# Mutating an antibody Fv against a Mycolicibacter ArsR/SmtB regulator

The target, an ArsR/SmtB family metalloregulatory transcription factor from Mycolicibacter: MSRDEAERIAKLFKALADPTRVQLLGLLRGRPGGECGYDMTGPLGISQPSVSYHVKVLHEAGLVTRERRGSWVFYRICEERLAEIRRVAGLTSPGTTT

The starting Fv: VH: EVQLQESGPSLVKPSQTLSLTCSVTGDSISYYSWSWIRKFPGNKLEYMGYISIYGKTKYHPSLKSRISITRDTSKNQHYLQLSSVTTEDTATYYCANWNLEYWGEGTLVTVSA VL: DIVLTQSPATLSVTPGDSVSLSCRASQSVDIMLHWYQQKSHESPRLLIKYANMLESGIPSRFSGSGSGTDFTLSINSVETEDFGMYFCQQRLEPLHTFGGGTKLEIK

Predicted complex (target, then binder):
């Protein structure tokens, strides 16, 4: 793995190094069509600004995509980036079984 | 796929506590928020409340003093308790995820003497 | 409290007709409105999210429109399996209230 690849992957792991962001990803994985940022406040029991902060961190790392619809923002998980994390952690590499 | 099933008594006497269980299969309940909804005779739906991923609850104001929603992640179940029931609490009770994408089959609870 | 008023209460149609069901909110809910179908002896089923987003697996003859206070569920060419109850639900304020429902029945 190149140094550049290692730095990119480290940013993915840093974005996941927070309990709230782990739970946010879990919520979004249950909704492959996406979820409105406002609708995540209830399930998480946190404020709108807190949701906005955490999804911004995930978005800047490439773990989620976003789409604006009027005054609302919808988020979807980027499964390609999650698969990359699984691969680096040795969970789904080719020729490897548990 | 996520599946939900309500269980509990179909007949409850006035002044008692109604207790229902929602059993979930297909995923861990710890990753979601869960709702309880009831449908009265006459086809009126009432959103009763929810429990968040973090275990925080929010309840319909008319039920606030009588309702409790809890969960047991080790059993993959969540629960509804409604105390001091009257005949006006006769309804079909549903559990669902917070977005109401997955619903249980519903269970009719009759409150009568 | 946000009150949702659905009209008509009952709508009688012949299969093949196209229909529109109304939901009016007492105050703006922006696009935070969902539509559900409930057939006899079944659990409610989510049809439309956020006013106009068709849920996966729902036939394309269903569509939703509106924002703010006035919302419409449209069914192009009603099929026999479409008869039943239809509910709107607001999701802007917690404890997401439901409308009183519209019964779609065969004429």
């Amino acid at each position: 793995m190149s140094r550049d690849e290692a730095e990119r992957i480290a940013k993915l792991f840093k974005a996941l190094a927070d309990p709230t962001r782990v739970q946010l990803l879990g919520l979004l994985r249950g909704r492959p069509g996406g979820e409105c940022g406002y609708d995540m406040t209830g399930p998480l029991g946190i404020s709108q600004p807190s949701v906005s902060y955490h999804v911004k961190v995930l978005h800047e790392a490439g773990l989620v995509t976003r789409e604006r619809r009027g005054s609302w923002v919808f988020y979807r998980i980027c499964e390609e980036r999650l698969a990359e994390i699984r691969r680096v952690a040795g969970l789904t590499s080719p020729g490897t079984t548990t | 796929e996520v599946q939900l099933q309500e269980s509990g008594p179909s007949l409850v006497k006035p002044s008692q506590t109604l207790s229902l269980t929602c059993s979930v299969t297909g995923d861990s309940i710890s990753y979601y928020s869960w709702s309880w909804i009831r449908k009265f005779p006459g086809n009126k739906l009432e959103y009763m409340g929810y429990i968040s991923i973090y275990g925080k609850t929010k309840y319909h104001p008319s039920l606030k003093s009588r309702i409790s929603i809890t969960r047991d992640t080790s059993k993959n179940q969540h629960y509804l308790q409604l105390s001091s029931v009257t005949t006006e609490d006769t309804a079909t009770y549903y559990c669902a995820n917070w977005n109401l994408e997955y619903w249980g089959e519903g269970t009719l609870v009759t409150v009568s003497a | 409290d946000i009150v949702l008023t659905q009209s008509p209460a009952t709508l009688s149609v012949t299969p093949g007709d196209s229909v529109s069901l109304s939901c009016r909110a007492s105050q703006s809910v922006d696009i935070m409105l969902h539509w559900y179908q409930q057939k006899s002896h079944e659990s409610p089923r989510l049809l439309i999210k956020y006013a106009n987003m068709l849920e996966s697996g729902i036939p394309s003859r269903f569509s939703g429109s509106g924002s703010g206070t006035d919302f419409t569920l449209s069914i192009n060419s009603v099929e026999t399996e479409d008869f039943g109850m239809y509910f709107c639900q607001q999701r802007l304020e917690p404890l997401h209230t439901f409308g009183g429902g519209t019964k779609l029945e065969i004429k």

The site ran along a helical stretch from Gln23 to Leu44, with its adjoining loops, and onto strands carrying Arg69, Trp72 and Phe74. In the starting model, VH gathered around Gly42 and Pro43, while VL covered Trp72 and Phe74 and reached the acidic Glu35 and Asp39.

All structures and binding outcomes here came from prediction, and none was measured. Numbering is sequential along each chain. Binder residues are marked VH or VL, and unmarked residues belong to the target. Each mutant was built on the baseline, the best design up to that point.

## 1. VH W98L + VL M32T

VH Trp98, in CDR-H3, lay against Gly42 and Pro43, and VL Met32, in CDR-L1, against Trp72. The computed result was weaker binding. The mutant could not be placed reliably, so its contacts were unknown. Leucine probably could not replace the broad indole face, though the threonine may have contributed.

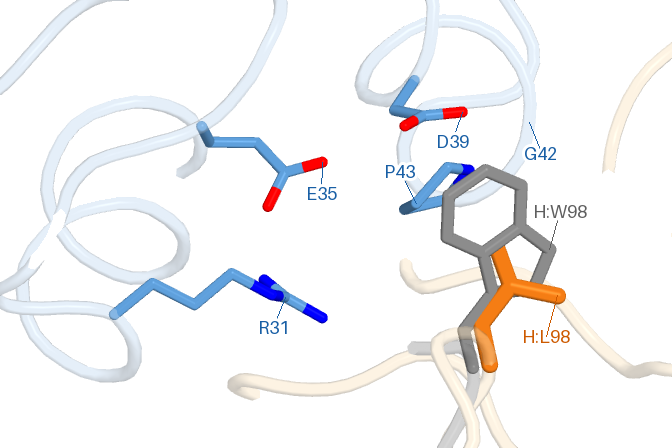
VH W98L laid onto the earlier pose near Asp39, Gly42 and Pro43, with the old side chain gray, the new one orange and target residues blue. In every panel, a dashed line is a polar contact in that particular model; the description keeps to bonds found in a majority of the models.

## 2. VH I53L + VH E101D

VH Ile53, in CDR-H2, packed against Pro43 and shared a main-chain hydrogen bond with it. VH Glu101 only grazed Arg31. What this mutant did to predicted binding was improve it, and both changes were carried forward.

VH Leu53 kept the Pro43 contacts and also reached Gln23 and Leu27, while VH Asp101 remained marginal. Branching farther from the backbone may have let leucine fill this patch better, although it was not tested alone. Hydrogen bonds from VH Lys56 to Gly45 and VL Asp30 to Ser71 were lost.

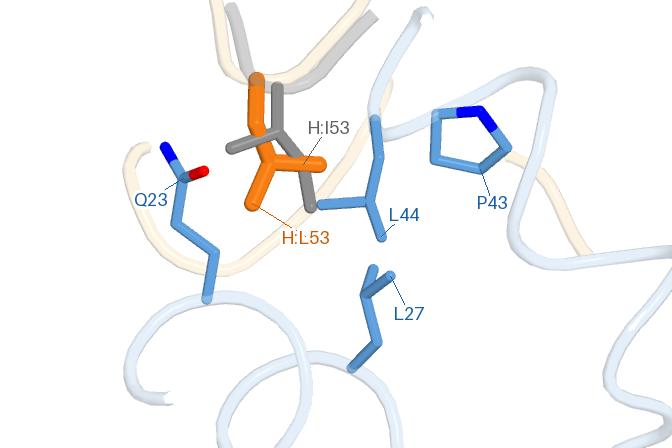
VH I53L with Gln23, Leu27, Pro43 and Leu44.

## 3. VH D27R + VH Y50D + VH D101N

VH Asp27 formed a salt bridge with Arg29, VH Tyr50 rested on Gly42, and VH Asp101 brushed Arg31. Here the changes lowered predicted binding. VH Arg27 and VH Asp50 made no lasting contact, and VH Asn101 packed against Arg31. Removing acids near target arginines and a ring from Gly42 could each have been costly.

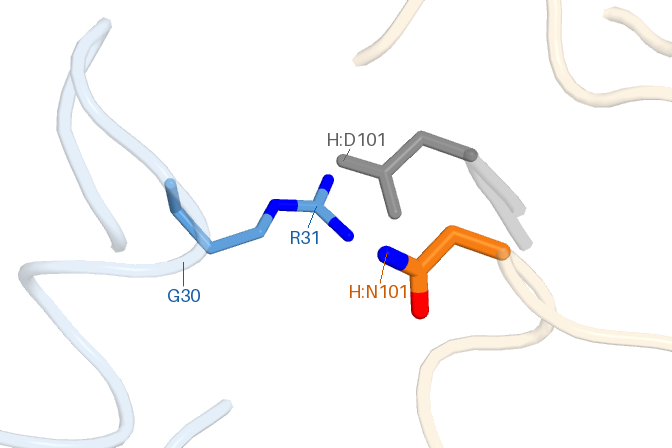
VH D101N beside Gly30 and Arg31.

## 4. VL Y50L + VL R91H

VL Tyr50, in CDR-L2, hydrogen-bonded to Glu35, Asp39 and, through the backbone, Arg69, and packed against Cys36, Asp39 and Phe74. VL Arg91 formed a salt bridge with Asp39. In silico, the pair looked like a large downgrade, and no dependable pose emerged. Leucine has no hydroxyl and histidine is short and mostly neutral, so Asp39 probably lost both partners at once.

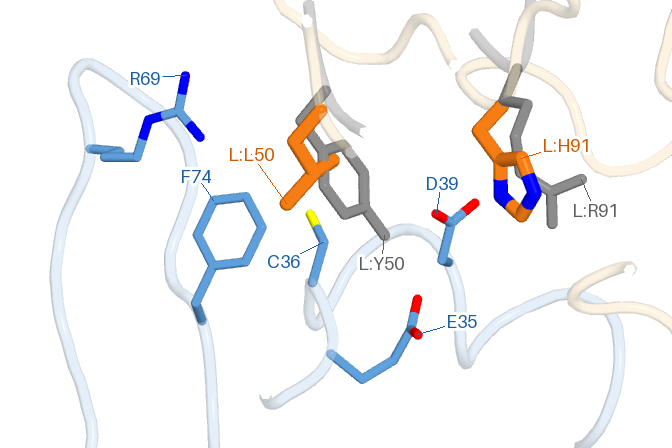
VL Y50L + VL R91H laid onto the earlier pose, with Glu35, Cys36, Asp39, Arg69 and Phe74.

## 5. VH Y32R + VH S33A + VL P94K

In CDR-H1, VH Tyr32 skimmed Arg29 and VH Ser33 packed against Pro43. VL Pro94, in CDR-L3, had no consistent contact. This mutant was predicted to bind more tightly and became the baseline.

VH Arg32 hydrogen-bonded to the Gly26 backbone, despite lying near the like-charged Arg29, and VH Ala33 stayed on Pro43. VL Lys94 hydrogen-bonded to Thr41 and packed along Thr41 and Gly42. The long side chains plausibly helped by reaching unused polar groups, outweighing the loss of the VL Tyr50 bond to Asp39, but the credit could not be divided.

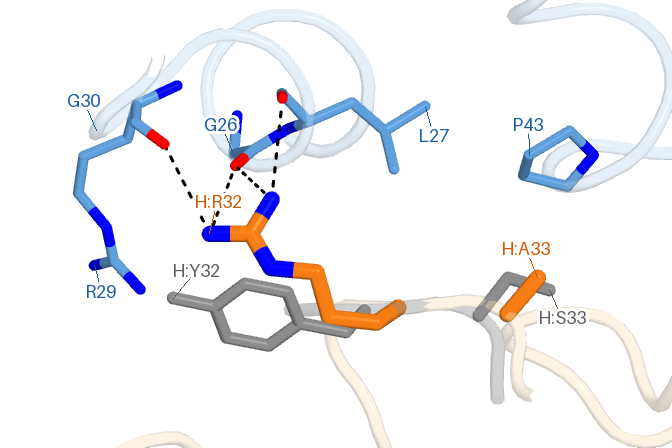
VH Y32R + VH S33A with Gly26, Leu27, Arg29, Gly30 and Pro43.

## 6. VH D101R

By now VH Asp101, in CDR-H3, formed a salt bridge with Arg31. Judged against the baseline, the change conferred diminished binding in the model. VH Arg101 hydrogen-bonded to the Gly30 backbone but pressed its positive charge against Arg31, and the bonds from VH Arg32 to Gly26 and VH Asn99 to Glu35 disappeared. Trading attraction for repulsion was the likely cause.

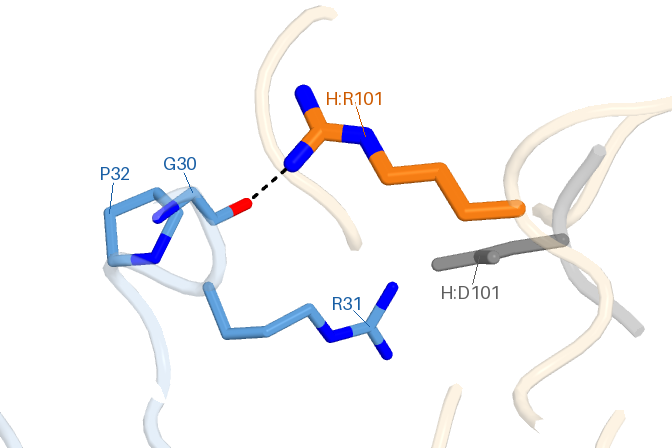
VH D101R with Gly30, Arg31 and Pro32.

## 7. VL M32A

VL Met32 packed against Tyr38 and Trp72. Binding was computed to be about the same, and the baseline kept its methionine. VL Ala32 still touched Trp72, and VL Tyr50 gained a contact with that ring, perhaps compensating. A long side chain seemed dispensable here, which shifted suspicion for the first mutant toward VH W98L without proving it.

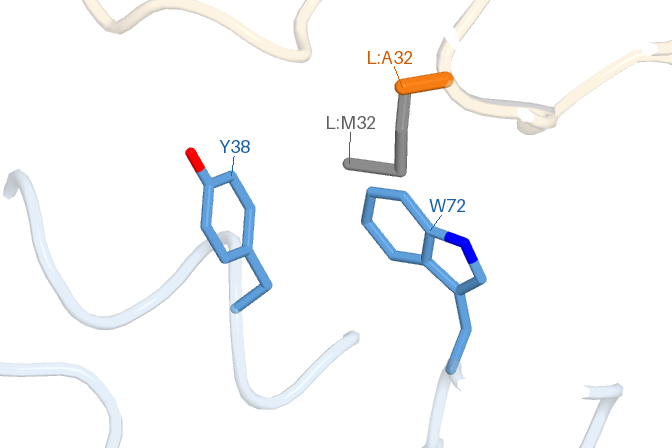
VL M32A beside Tyr38 and Trp72.

## 8. VH Y31L + VH L53K + VL L92S

VH Tyr31 lightly touched Leu27 and Arg29. VH Leu53 sat among Gln23, Leu27, Pro43 and Leu44, and VL Leu92 packed against Tyr38 and Trp72, with a backbone hydrogen bond to Tyr38. The effect on predicted binding was to reduce it sharply.

VH Leu31 now grazed Gly42 and Gly45, VH Lys53 hydrogen-bonded to the Gly45 backbone, and VL Ser92 lost contact. VH Ala33 and VH Ser52 also left Pro43. Making both leucines polar probably loosened the hydrophobic packing enough for the Fv to shift.

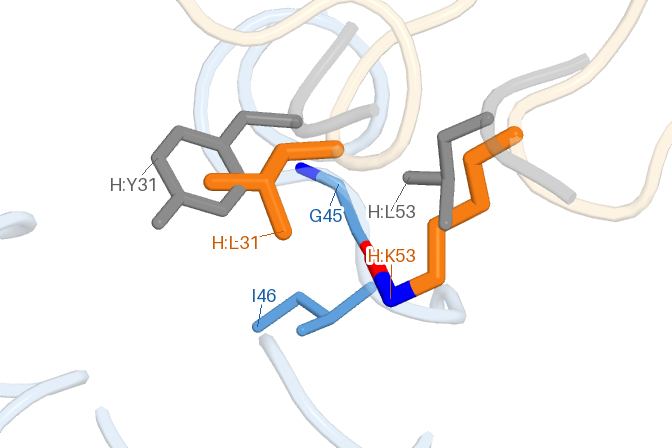
VH L53K + VH Y31L near Gly45 and Ile46, with the old binder laid onto the new pose.

## 9. VH R32Y + VL I31E + VL K94Q

VH Arg32 bonded to the Gly26 backbone, VL Ile31 packed against Trp72, and VL Lys94 engaged Thr41 and Gly42. Here predicted binding fell. VH Tyr32 merely brushed Gly30 and VL Gln94 found no stable partner, while VL Glu31 stayed on Trp72 and hydrogen-bonded to Ser71. That bond apparently did not repay the loss of the contacts gained in mutant 5.

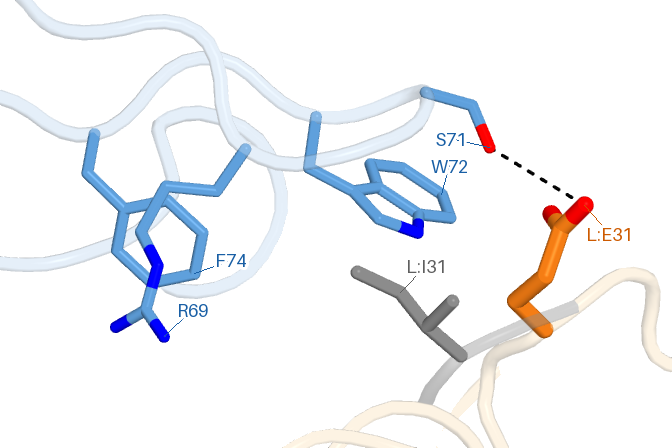
VL I31E with Arg69, Ser71, Trp72 and Phe74.

## 10. VH L53M + VL D30F + VL I31M

VH Leu53 occupied the patch between Leu27 and Pro43. VL Asp30 and VL Ile31 both packed against Trp72, the aspartate also hydrogen-bonding to it. Checked computationally, this looked like a downgrade.

VH Met53 kept the Pro43 backbone bond but missed Leu27. VL Phe30 and VL Met31 packed against Trp72 without hydrogen-bonding, and VL Tyr50 and VL Asn52 lost their bonds to Arg69. Extra hydrophobic surface seemed a poor exchange for those polar contacts.

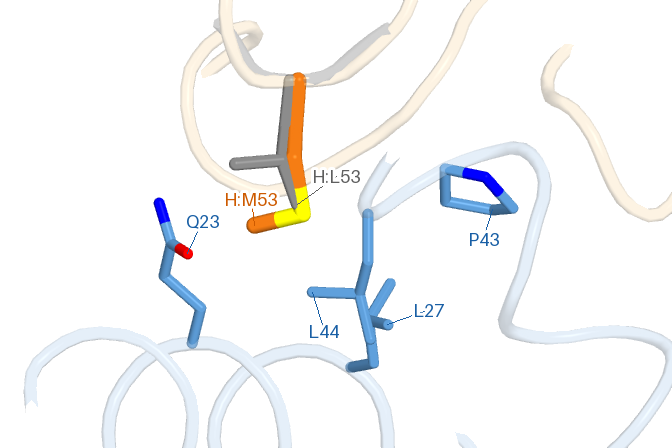
VH L53M with Gln23, Leu27, Pro43 and Leu44.

## 11. VH Y50A

VH Tyr50, in CDR-H2, packed only against Gly42. The mutant was expected to bind less tightly than the baseline. VH Ala50 did not reach the target, and the losses spread to the VL Arg91 salt bridge with Asp39 and the VL Leu92 packing on Tyr38. Glycine leaves its backbone exposed to a flat ring, and the tyrosine may also have braced the neighbouring VL loop.

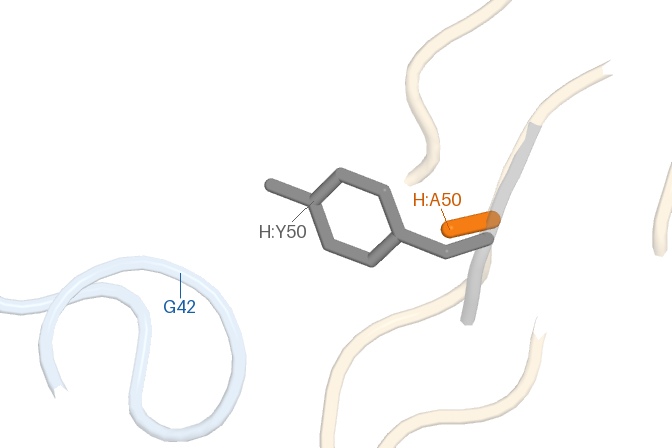
VH Y50A opposite Gly42.

## 12. VH R32F + VH N99E + VL I31W

VH Arg32 bonded to Gly26, VH Asn99 packed against Arg31 and hydrogen-bonded to Glu35, and VL Ile31 lay on Trp72. Against the baseline, the changes conferred greatly diminished predicted binding.

VH Phe32 lost contact, but VH Glu99 formed a salt bridge with Arg31, and VL Trp31 packed against Arg69 and Trp72. These contacts did not obviously explain so large a drop. Possibly the lost Gly26 and Glu35 bonds mattered, along with placing a carboxylate near Glu35 and Asp39.

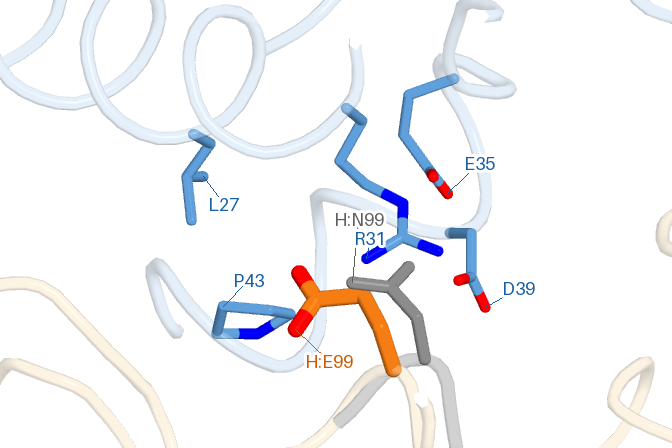
VH N99E among Leu27, Arg31, Glu35, Asp39 and Pro43.

## 13. VH A33V

VH Ala33 packed against Pro43. The calculation gave weaker binding for valine. VH Val33 still touched Pro43, but VH Ser52 no longer did, and VH Arg32 lost its bond to Gly26. Since serine and alanine had both fitted, the branched side chain was probably too bulky for this spot.

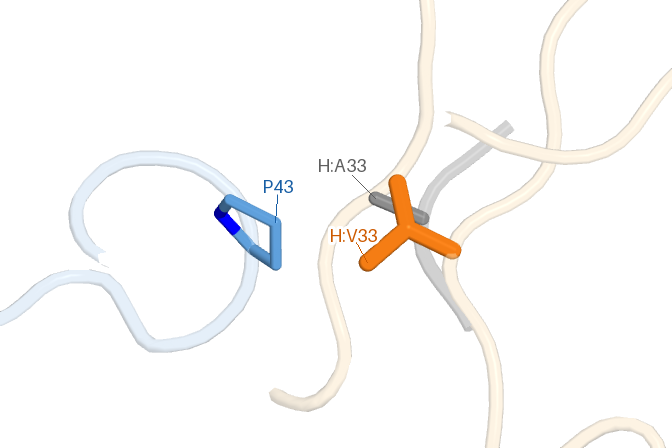
VH A33V against Pro43.

## 14. VH N99H + VL I31S + VL M32D

VH Asn99 contacted Arg31 and Glu35, VL Ile31 touched Trp72, and VL Met32 touched Tyr38 and Trp72. What these changes did to modelled binding was reduce it.

VH His99 kept the Glu35 bond and packed against Arg31, Glu35 and Asp39. VL Ser31 and VL Asp32 both stayed on Trp72, but the aspartate sat close to Asp39, and the bonds from VH Trp98 to Asp39 and VL Asp30 to Trp72 were lost. As alanine had been tolerated at VL 32, charge repulsion was a likelier problem there than size.

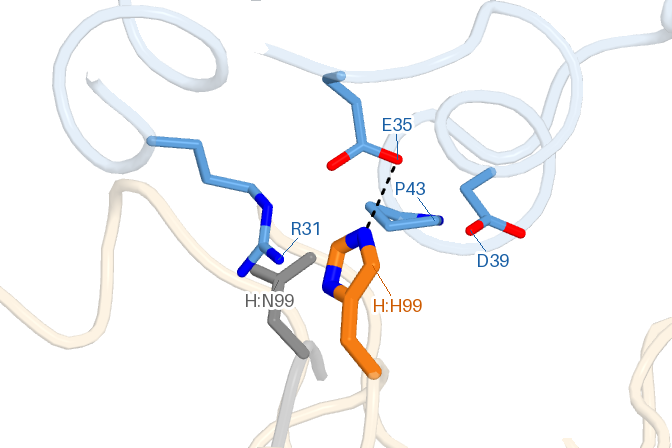
VH N99H with Arg31, Glu35, Asp39 and Pro43.

## 15. VH L53E + VH N97D + VL L92Y

VH Leu53 packed around Pro43, VH Asn97 grazed Arg31, and VL Leu92 engaged Tyr38 and Trp72. Here predicted binding dropped steeply. Neither new acid held a contact, VL Tyr92 kept only Trp72, and the bonds to Gly26 and Thr41 went too. As in mutant 8, a charge at VH 53 probably suited the hydrophobic patch poorly, though both mutants also replaced VL Leu92.

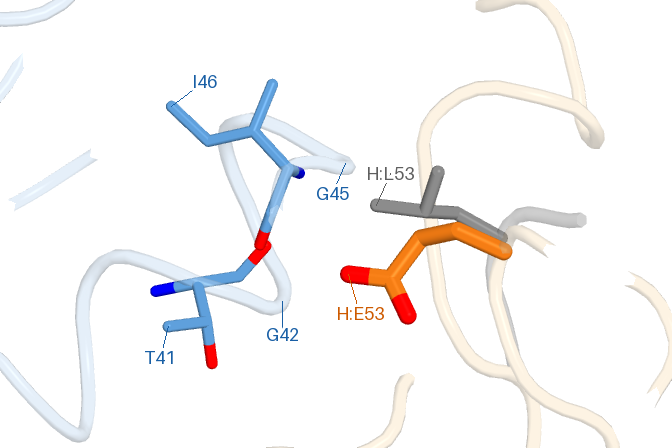
VH L53E with Thr41, Gly42, Gly45 and Ile46, the old binder laid onto the new pose.

## 16. VH S52N

VH Ser52, in CDR-H2, packed against Pro43. In silico, the change looked like an upgrade, and it was kept. VH Asn52 also packed against Pro43, VL Tyr50 regained its hydrogen bond to Asp39, and VH Leu53 lost touch with Leu27. The contacts did not explain the gain, since that Asp39 bond had also returned in several poorer mutants.

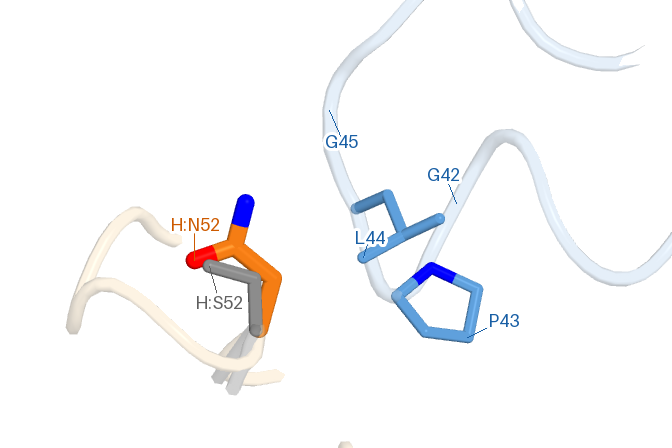
VH S52N with Gly42, Pro43, Leu44 and Gly45.

## The final design and the target's preferences

Mutant 16 was the best overall, with a confidently modelled interface and far better predicted binding than the start. It carried VH Y32R + VH S33A + VH S52N + VH I53L + VH E101D + VL P94K.

Its sequence: VH: EVQLQESGPSLVKPSQTLSLTCSVTGDSISYRAWSWIRKFPGNKLEYMGYINLYGKTKYHPSLKSRISITRDTSKNQHYLQLSSVTTEDTATYYCANWNLDYWGEGTLVTVSA VL: DIVLTQSPATLSVTPGDSVSLSCRASQSVDIMLHWYQQKSHESPRLLIKYANMLESGIPSRFSGSGSGTDFTLSINSVETEDFGMYFCQQRLEKLHTFGGGTKLEIK

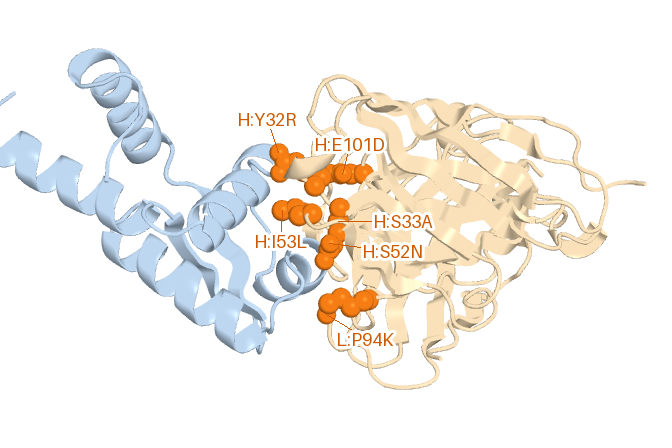
The final complex, target pale blue and binder pale orange, with side chains that differ from the start as orange spheres.

The predictions favored a close fit around Gly42 and Pro43, with aromatics at VH 50 and VH 98, a small residue at VH 33, asparagine at VH 52 and leucine at VH 53. VH Tyr54, never varied, covered Gln23 and Leu44. On the other side, VL Ile31 and VL Leu92 packed against Trp72 while VL Asp30 hydrogen-bonded to it, and VL 32 could be methionine or alanine.

Among polar contacts, the models favored VL Tyr50 and VL Arg91 at Asp39, a neutral hydrogen-bonding VH Asn99 at Glu35, and an acid at VH 101 facing Arg31. Long donors at VH 32 and VL 94 reached Gly26 and Thr41. Many of these preferences rested on combined changes, and the firmest came from single ones at VH 33, 50, 52 and 101.

The predictions argued against charge at VH 53, an acid beside Asp39, a base at VH 101, branching at VH 33, and stripping the rings from Gly42 or the partners from Asp39.